The target is a CHRD domain-containing protein from Hortaea werneckii, possibly a single domain of it.

Target sequence: MQGAKGFYEYGINSKEDYICWNIVLENFRGDYQSPADTATHIHEAPKGKSGPPRLAFPNPVPVGDGKKRISIGCMMGPFETGVISNGQDTAAGFKVKQIEDNPSAFFTDVHSSLAVPGAVRGQLS

Starting nanobody, numbered sequentially along the chain: QVQLQESGGGLVQAGGSLRLSCAASGSISNIAIMDWDRQAPGKQRELVATIFLTGRTYYADSVKGRFTISRDNAKNTVYLQMNSLKPEDTAVYYCNAYVPVRGKPAPSYWGQGTQVTVSS

The predicted pose of the binder on its target:
Amino acid sequence: MQGAKGFYEYGINSKEDYICWNIVLENFRGDYQSPADTATHIHEAPKGKSGPPRLAFPNPVPVGDGKKRISIGCMMGPFETGVISNGQDTAAGFKVKQIEDNPSAFFTDVHSSLAVPGAVRGQLS
Amino acid sequence: QVQLQESGGGLVQAGGSLRLSCAASGSISNIAIMDWDRQAPGKQRELVATIFLTGRTYYADSVKGRFTISRDNAKNTVYLQMNSLKPEDTAVYYCNAYVPVRGKPAPSYWGQGTQVTVSS
Repeated sequence: MQGAKGFYEYGINSKEDYICWNIVLENFRGDYQSPADTATHIHEAPKGKSGPPRLAFPNPVPVGDGKKRISIGCMMGPFETGVISNGQDTAAGFKVKQIEDNPSAFFTDVHSSLAVPGAVRGQLS
Repeated sequence: QVQLQESGGGLVQAGGSLRLSCAASGSISNIAIMDWDRQAPGKQRELVATIFLTGRTYYADSVKGRFTISRDNAKNTVYLQMNSLKPEDTAVYYCNAYVPVRGKPAPSYWGQGTQVTVSS
């Protein structure tokens, strides 16, 4: 999505299998739209490729004067995304240690009605 | 249950400094992220700064370079060092904590707030 920008910061505890996030969006347009439980995800894919969602976060909500949207929180596994592939939720068996071990295999995105593959995208490394 | 107690607010002249504290008590072994929010009269609450258990931080653009969030894990206390204060920093400042829970986004816990007033 042209003009939209995202900031993504995560804290991972692989021993307890939890992740905390701070997601800030600017200039997001359209409605959140995704077959998953939410439209704000970490996907498993190499840079430039598509792949399954492994985490679904609460969608960022407007704050302050409404120019920014923010989602902050923490979540402990087992995880679910609401997307079913081959009879299983795409988060089935996923552990946050997998991000810790290979962060470049994952990216954050936020899906909108105007840019279905992802309105704002950032590889974790 | 997590209880949060803010302190350190007060009246200060523009250009001055204050240090806010937020002490956590109760079931605090699982607090993974803490932040400071503020709410000025007639405005929506806004995020000021965030600190993760790992020490990573985030700052709102309006305070970046002037405010510093830090954490003393031994005392279960988070601080907000506020320098070069401006009248637009006047607000009630709230401390907030997130505790991970299984399979869903964590509930957050809030303090009662502490007033910061910056006079010109």

All structures here are computed rather than measured, and every verdict on binding rests on a prediction of the interface.

The first variant, F52I/R56G in CDR2, comes out ahead of the starting design in the prediction. F52 lies across the target's E9, G11, C20, W21 and N22, while the smaller isoleucine keeps only E9 and W21. Glycine at 56 gives up the salt bridge to target E9. In return, the binder's T54 settles against target G11 and its P105 against target W21. Removing side-chain bulk may let the loop sit closer, though neither edit is tested alone. Both are carried forward, and this becomes the current lead.

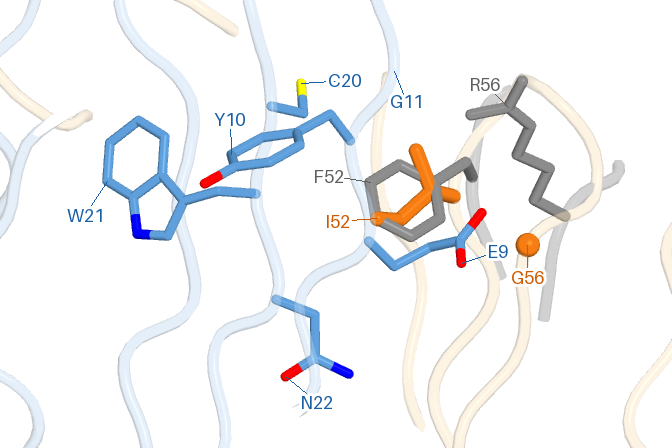
F52I/R56G beside target E9, G11, C20, W21 and N22, with old side chains in gray, new ones in orange and target residues in blue. Each close-up shows one of several predicted models, with close polar atoms joined by dashes; the text goes by what most predictions agree on, which may be fewer bonds.

I52T/G103E is predicted to diminish binding sharply, and no reliable pose emerges. In the current lead, I52 rests on target E9 and W21, and G103 in CDR3 makes a main-chain hydrogen bond with target M76. Threonine offers less nonpolar surface, and glutamate may not suit the backbone shape that glycine allows. Either could be responsible, and both are dropped.

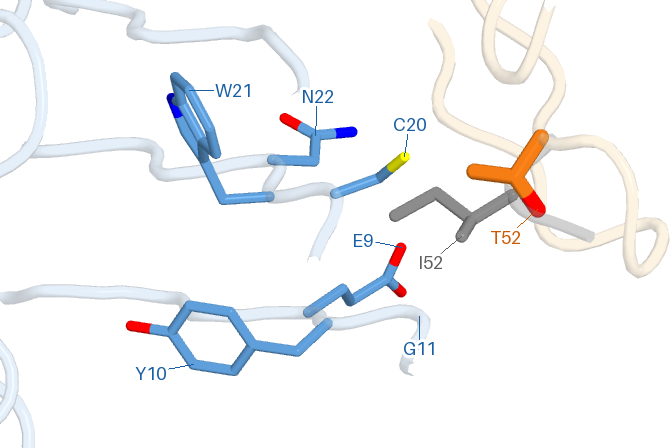
I52T with target E9, G11, C20, W21 and N22.

With A32G/Y58V, the design comes out ahead in the prediction. In CDR1, A32 leans on target Y18, whereas glycine only grazes Y18, C20 and C74. In CDR2, replacing tyrosine with valine trades the target's F7 and V24 for E9 and N22, and the binder's T50 gains a hydrogen bond to N22. Contacts with target I70, P78 and W21 slip away elsewhere, so the benefit seems to come from a better seating. This is now the current lead.

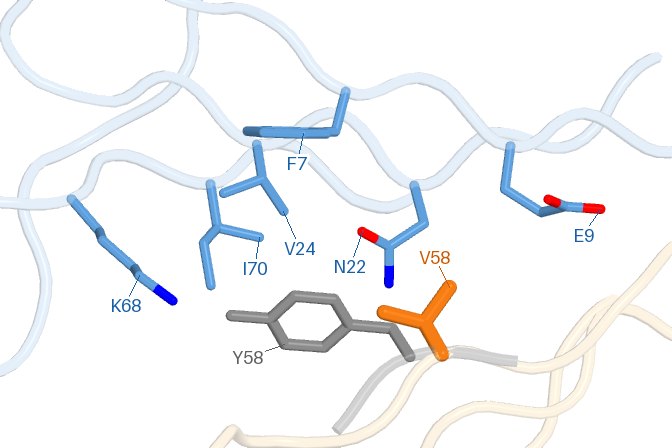
Y58V with target F7, E9, N22 and V24.

N30T/G32L/Y98H/K104V falls far behind in the prediction and cannot be placed on the target with confidence. N30, G32 and K104 only skim the surface in the current lead, but Y98 in CDR3 sits against target I72 and G73. Histidine is a more polar partner for that patch, and leucine may be too large at 32. With four edits at once, the cause stays open.

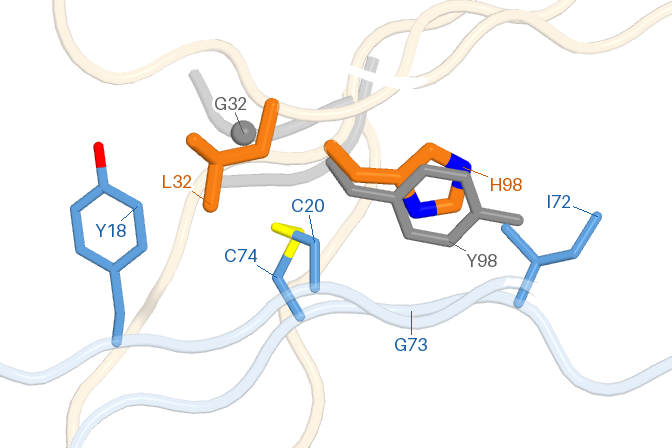
G32L and Y98H with target Y18, C20, I72, G73 and C74.

I33M/T54S leaves predicted binding essentially unchanged. Methionine at 33 in CDR1 covers the same target residues as isoleucine: C20, I72, G73 and C74. Serine at 54 keeps the hydrogen bond to the backbone of target I12 but, lacking the methyl group, no longer packs against that residue. The binder's Y98 picks up target C74 while its I52 loses target W21. These look like even trades, and the current lead stays.

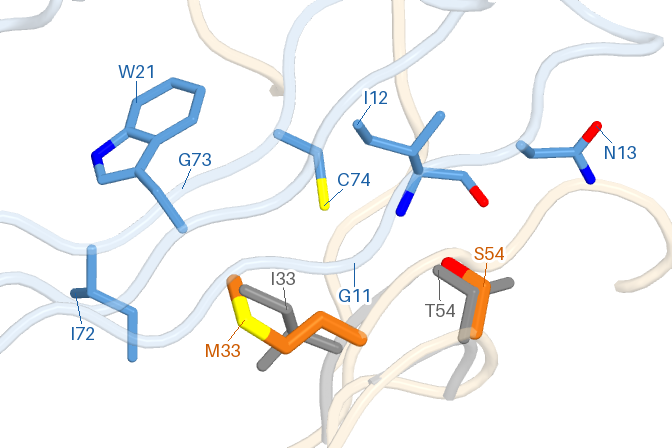
I33M/T54S with target G11, I12, I72, G73 and C74.

For Y98Q/G103R, the prediction is of greatly diminished binding, with no trustworthy pose. Glutamine puts a polar amide where the ring meets target I72 and G73, and arginine replaces the glycine bonded to target M76. Each position has now featured in two such collapses, which casts suspicion on both without separating them.

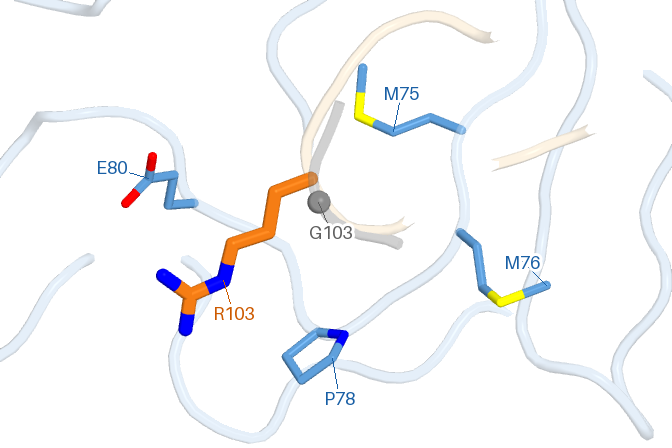
G103R with target M75, M76 and P78.

I33M/I52F/L53S/K104R is predicted to boost binding. The restored phenylalanine at 52 adds target G11 and C20 to the E9, Y10 and W21 that isoleucine touches, a flat ring being well suited to the surface that a glycine leaves open. L53 has no stable partner, but serine there forms a hydrogen bond to target Y18. M33 and R104 keep their predecessors' contacts, and the binder's Y98 again reaches target C74. The price is the hydrogen bonds from binder T54 and G56 to target I12 and E9.

Since I33M earlier belonged to a neutral pair, F52 and S53 are the likelier contributors. The ring's return also suggests that the first gain owed more to R56G than to F52I. All four edits pass into the current lead.

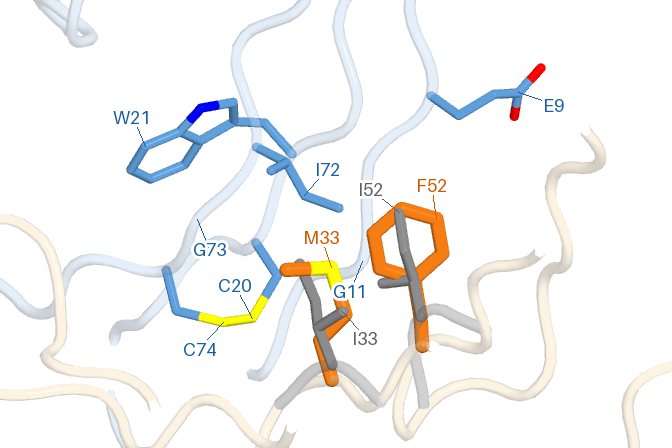
I52F and I33M with target E9, G11, C20, W21, I72 and C74.

G32A/P100V lands far behind in the prediction, without a dependable pose. P100 in CDR3 nestles among target Y18, C74 and M76, and its ring probably also fixes the loop just before the main-chain bonds to M76. Alanine at 32 is compatible with a pose in the earliest designs, so the lost proline is the stronger suspect, although the surroundings have since changed.

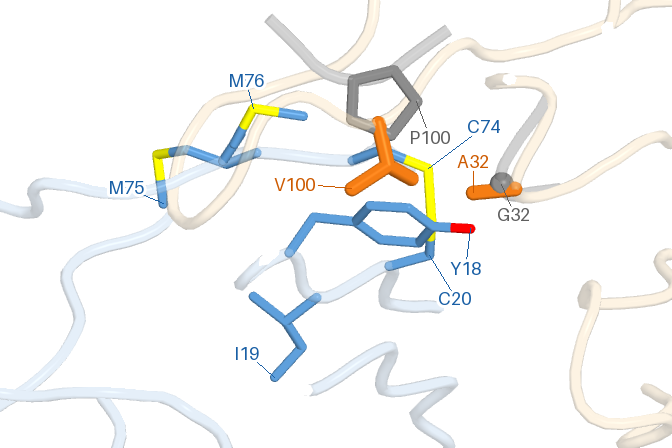
P100V/G32A, laid onto the earlier design's pose, with target Y18, C20, C74 and M76.

F52M/T54N is predicted to diminish binding. Methionine retains most of the ring's partners on the target but loses C20, and asparagine at 54 meets target G11 just as threonine does. A flexible chain may cover this surface less well than a rigid ring, though the asparagine could share the blame. The current lead stands.

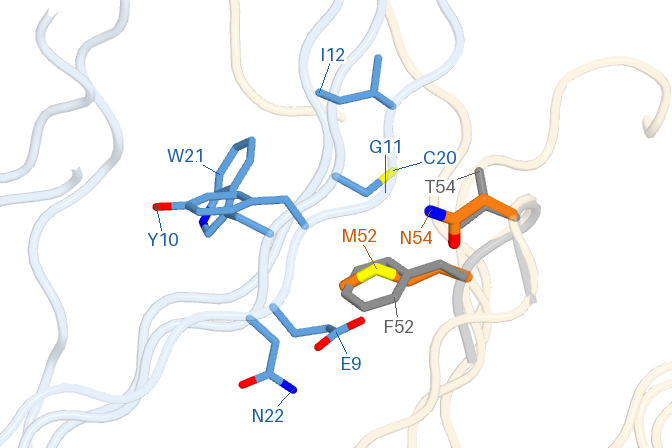
F52M/T54N with target E9, G11, I12, C20 and W21.

Y98I/A106G, both in CDR3, comes out ahead in the prediction. Isoleucine touches the same target residues as tyrosine, I72, G73 and C74, with a compact aliphatic side chain. Glycine at 106 sheds alanine's packing against target C74 but keeps the main-chain hydrogen bond to it. The binder's P100 now reaches target M75 and its P105 regains target W21, while M33 lets go of target I72. The two smaller residues plausibly let CDR3 lie closer along the target strand. The variant takes over as the current lead.

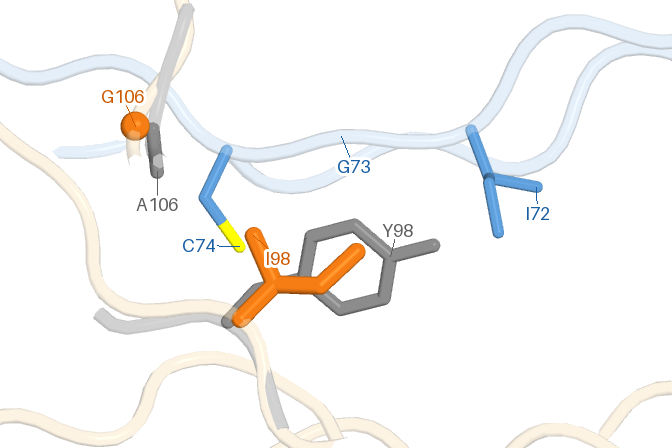
Y98I/A106G with target I72, G73 and C74.

G32P/R104N is predicted to weaken binding substantially. Proline presses on target Y18, and asparagine at 104 stays as peripheral to target C74 and M75 as arginine. The losses are elsewhere: binder M33 leaves target G73, I98 leaves target I72, and framework Q44 loses its hydrogen bond to the backbone of target G64. A rigid proline in place of glycine may distort CDR1 and shift these contacts.

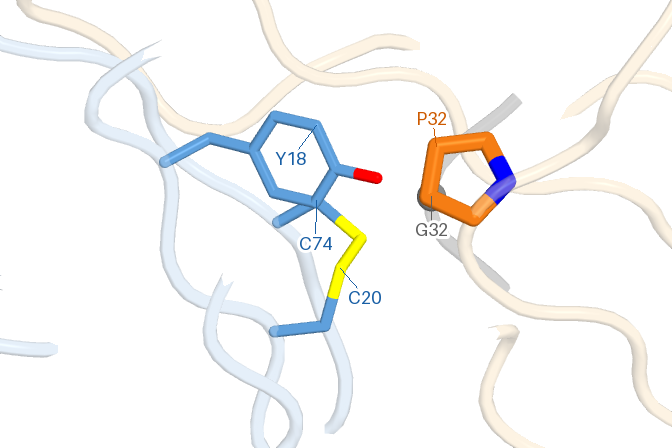
G32P with target Y18, C20 and C74.

The prediction puts V58Y/I98Y/V101R/R104K behind the current lead. Tyrosine at 58 reaches target F7 and V24 again but leaves E9, and tyrosine at 98 holds only target I72, losing G73 and C74. Arginine at 101 preserves the main-chain bond to target M76, and 104 remains marginal. The framework salt bridge between binder D61 and target K68 also disappears. The result fits a preference for compact residues at 58 and 98, without isolating either.

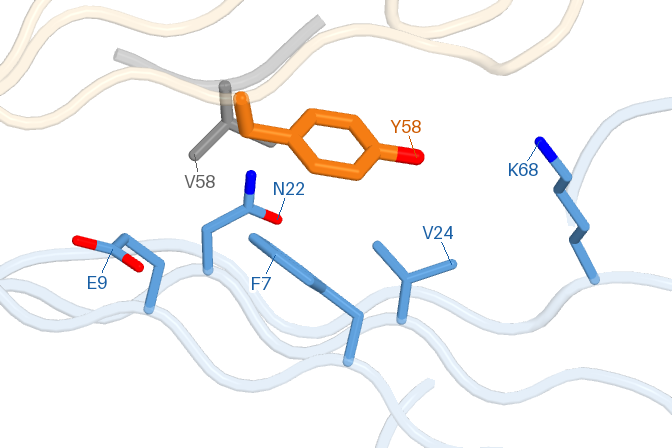
V58Y with target F7, E9, N22, V24 and K68.

F52Y/P105K also diminishes predicted binding. Tyrosine hydrogen-bonds to the backbone of target E9 but loses W21. Lysine at 105 keeps proline's contacts with target W21 and P58, adding G73 and a hydrogen bond to the backbone of I72. Meanwhile, binder T50 and V58 both lose target N22. The new polar contacts apparently do not make up for the disturbed seating of CDR2, or perhaps for the loss of proline's rigidity.

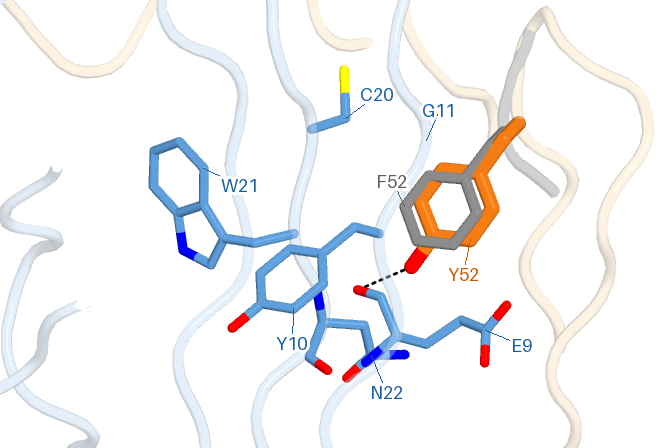
F52Y with target E9, Y10, G11, W21 and N22.

P100Y/G103Y comes out far behind in the prediction, and its placement on the target is uncertain. P100 is by now surrounded by target Y18, C74, M75 and M76, and G103 still pairs with the M76 backbone. Two large rings probably cannot be accommodated in a loop that runs so close to the target.

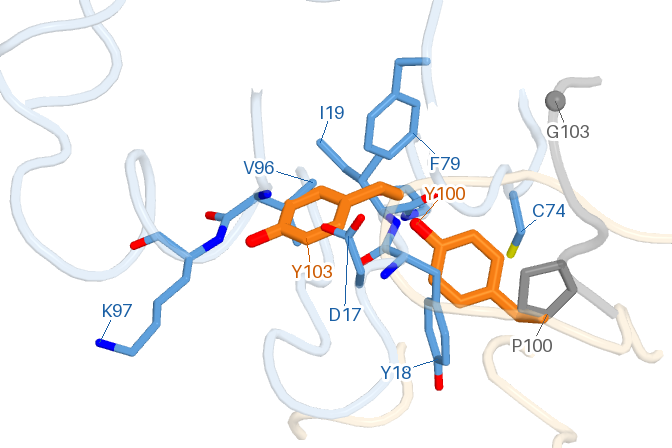
P100Y/G103Y, laid onto the earlier design's pose, with target Y18, C20, C74 and F79.

T54S/R104F is predicted to diminish binding heavily, and the nanobody docks differently. Both original residues make only glancing contact, but in the new pose S54 hydrogen-bonds to target N22 and F104 lies against target L124, near the C terminus. T54S is tolerated in an earlier variant, so the exposed aromatic residue is the more likely cause, perhaps by favoring a competing arrangement.

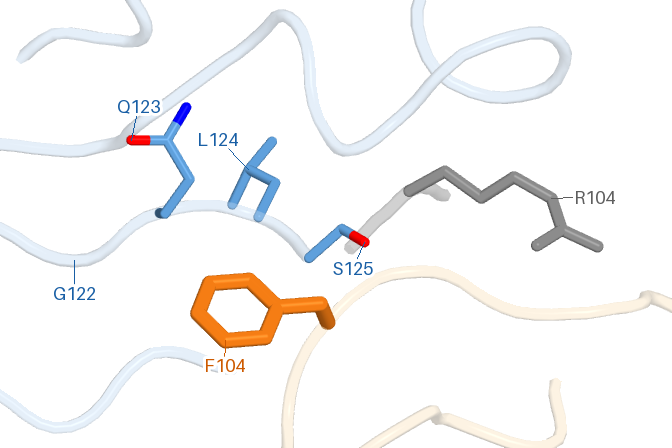
R104F, with the old binder laid onto the new pose, beside target G122, Q123, L124 and S125.

With G32P/V58E, the design drops far behind in the prediction. Proline packs against target Y18, C20 and C74, yet its neighbor M33 again loses target G73. Glutamate at 58 brings a negative charge up to target E9, and binder T50 and F52 lose target N22 and W21 respectively. Charge repulsion and a constrained CDR1 are both credible explanations.

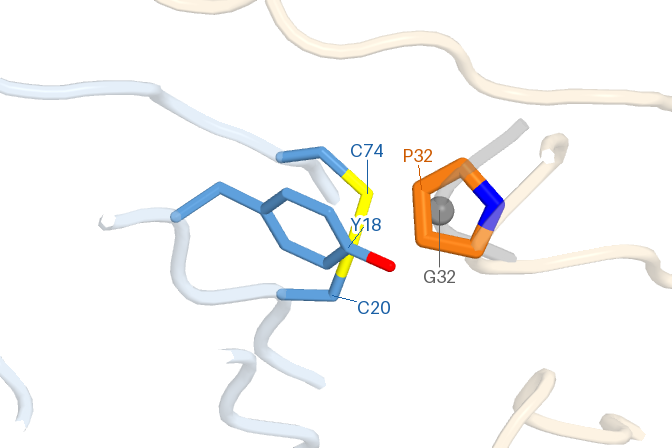
G32P with target Y18, C20 and C74.

I31V/G106E brings a large fall in predicted binding. Valine at 31 brushes target Y18 just as isoleucine does. Glutamate at 106, however, loses the main-chain hydrogen bond to target C74, and binder I98 and P100 come away from target I72 and M75. Both glycine and alanine keep that bond, so a long, charged side chain probably pries CDR3 off the strand.

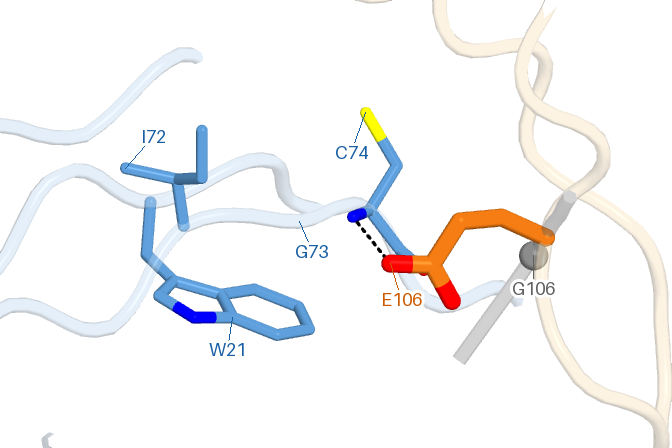
G106E with target W21, I72, G73 and C74.

The best design is therefore the Y98I/A106G variant, which carries A32G/I33M/L53S/R56G/Y58V/Y98I/K104R/A106G relative to the start. It comes out far ahead of the starting nanobody in the prediction, with a confidently modelled interface.

Final sequence: QVQLQESGGGLVQAGGSLRLSCAASGSISNIGMMDWDRQAPGKQRELVATIFSTGGTVYADSVKGRFTISRDNAKNTVYLQMNSLKPEDTAVYYCNAIVPVRGRPGPSYWGQGTQVTVSS

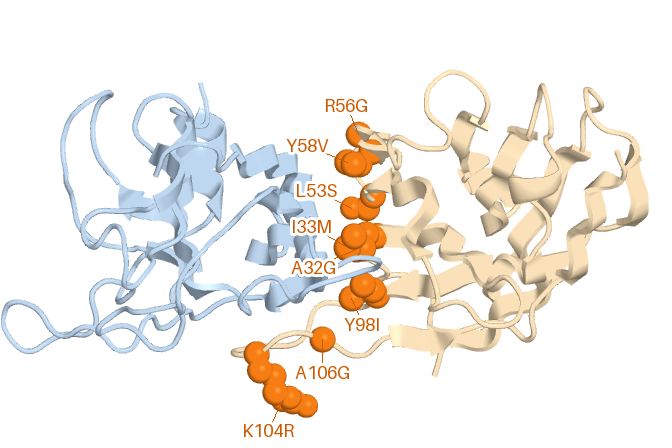
The final complex, with the target in pale blue, the binder in pale orange and the side chains that differ from the start as orange spheres.

The predictions favor a binder whose CDR3 lies tight along the target's I72 to M76, with main-chain hydrogen bonds from binder 101 and 103 to M76 and from 106 to C74. That goes with glycine at 103, glycine or alanine at 106, prolines at 100 and 105, and a compact hydrophobe at 98. In CDR1 they favor glycine at 32, with methionine or isoleucine at 33 over target C20 and C74. In CDR2 they favor phenylalanine at 52 across target G11, C20 and W21, glycine at 56, valine at 58, and small hydroxyl residues at 50 and 53 for target N22 and Y18. Framework L47, Q44 and D61 add contacts with target I72, G64 and K68.

The changes they disfavor, all seen in combination with other edits, are replacing P100, putting large side chains at 103 or 106, making 98 polar, and placing proline or leucine at 32, an aromatic residue at 104, or an acid at 58 beside target E9.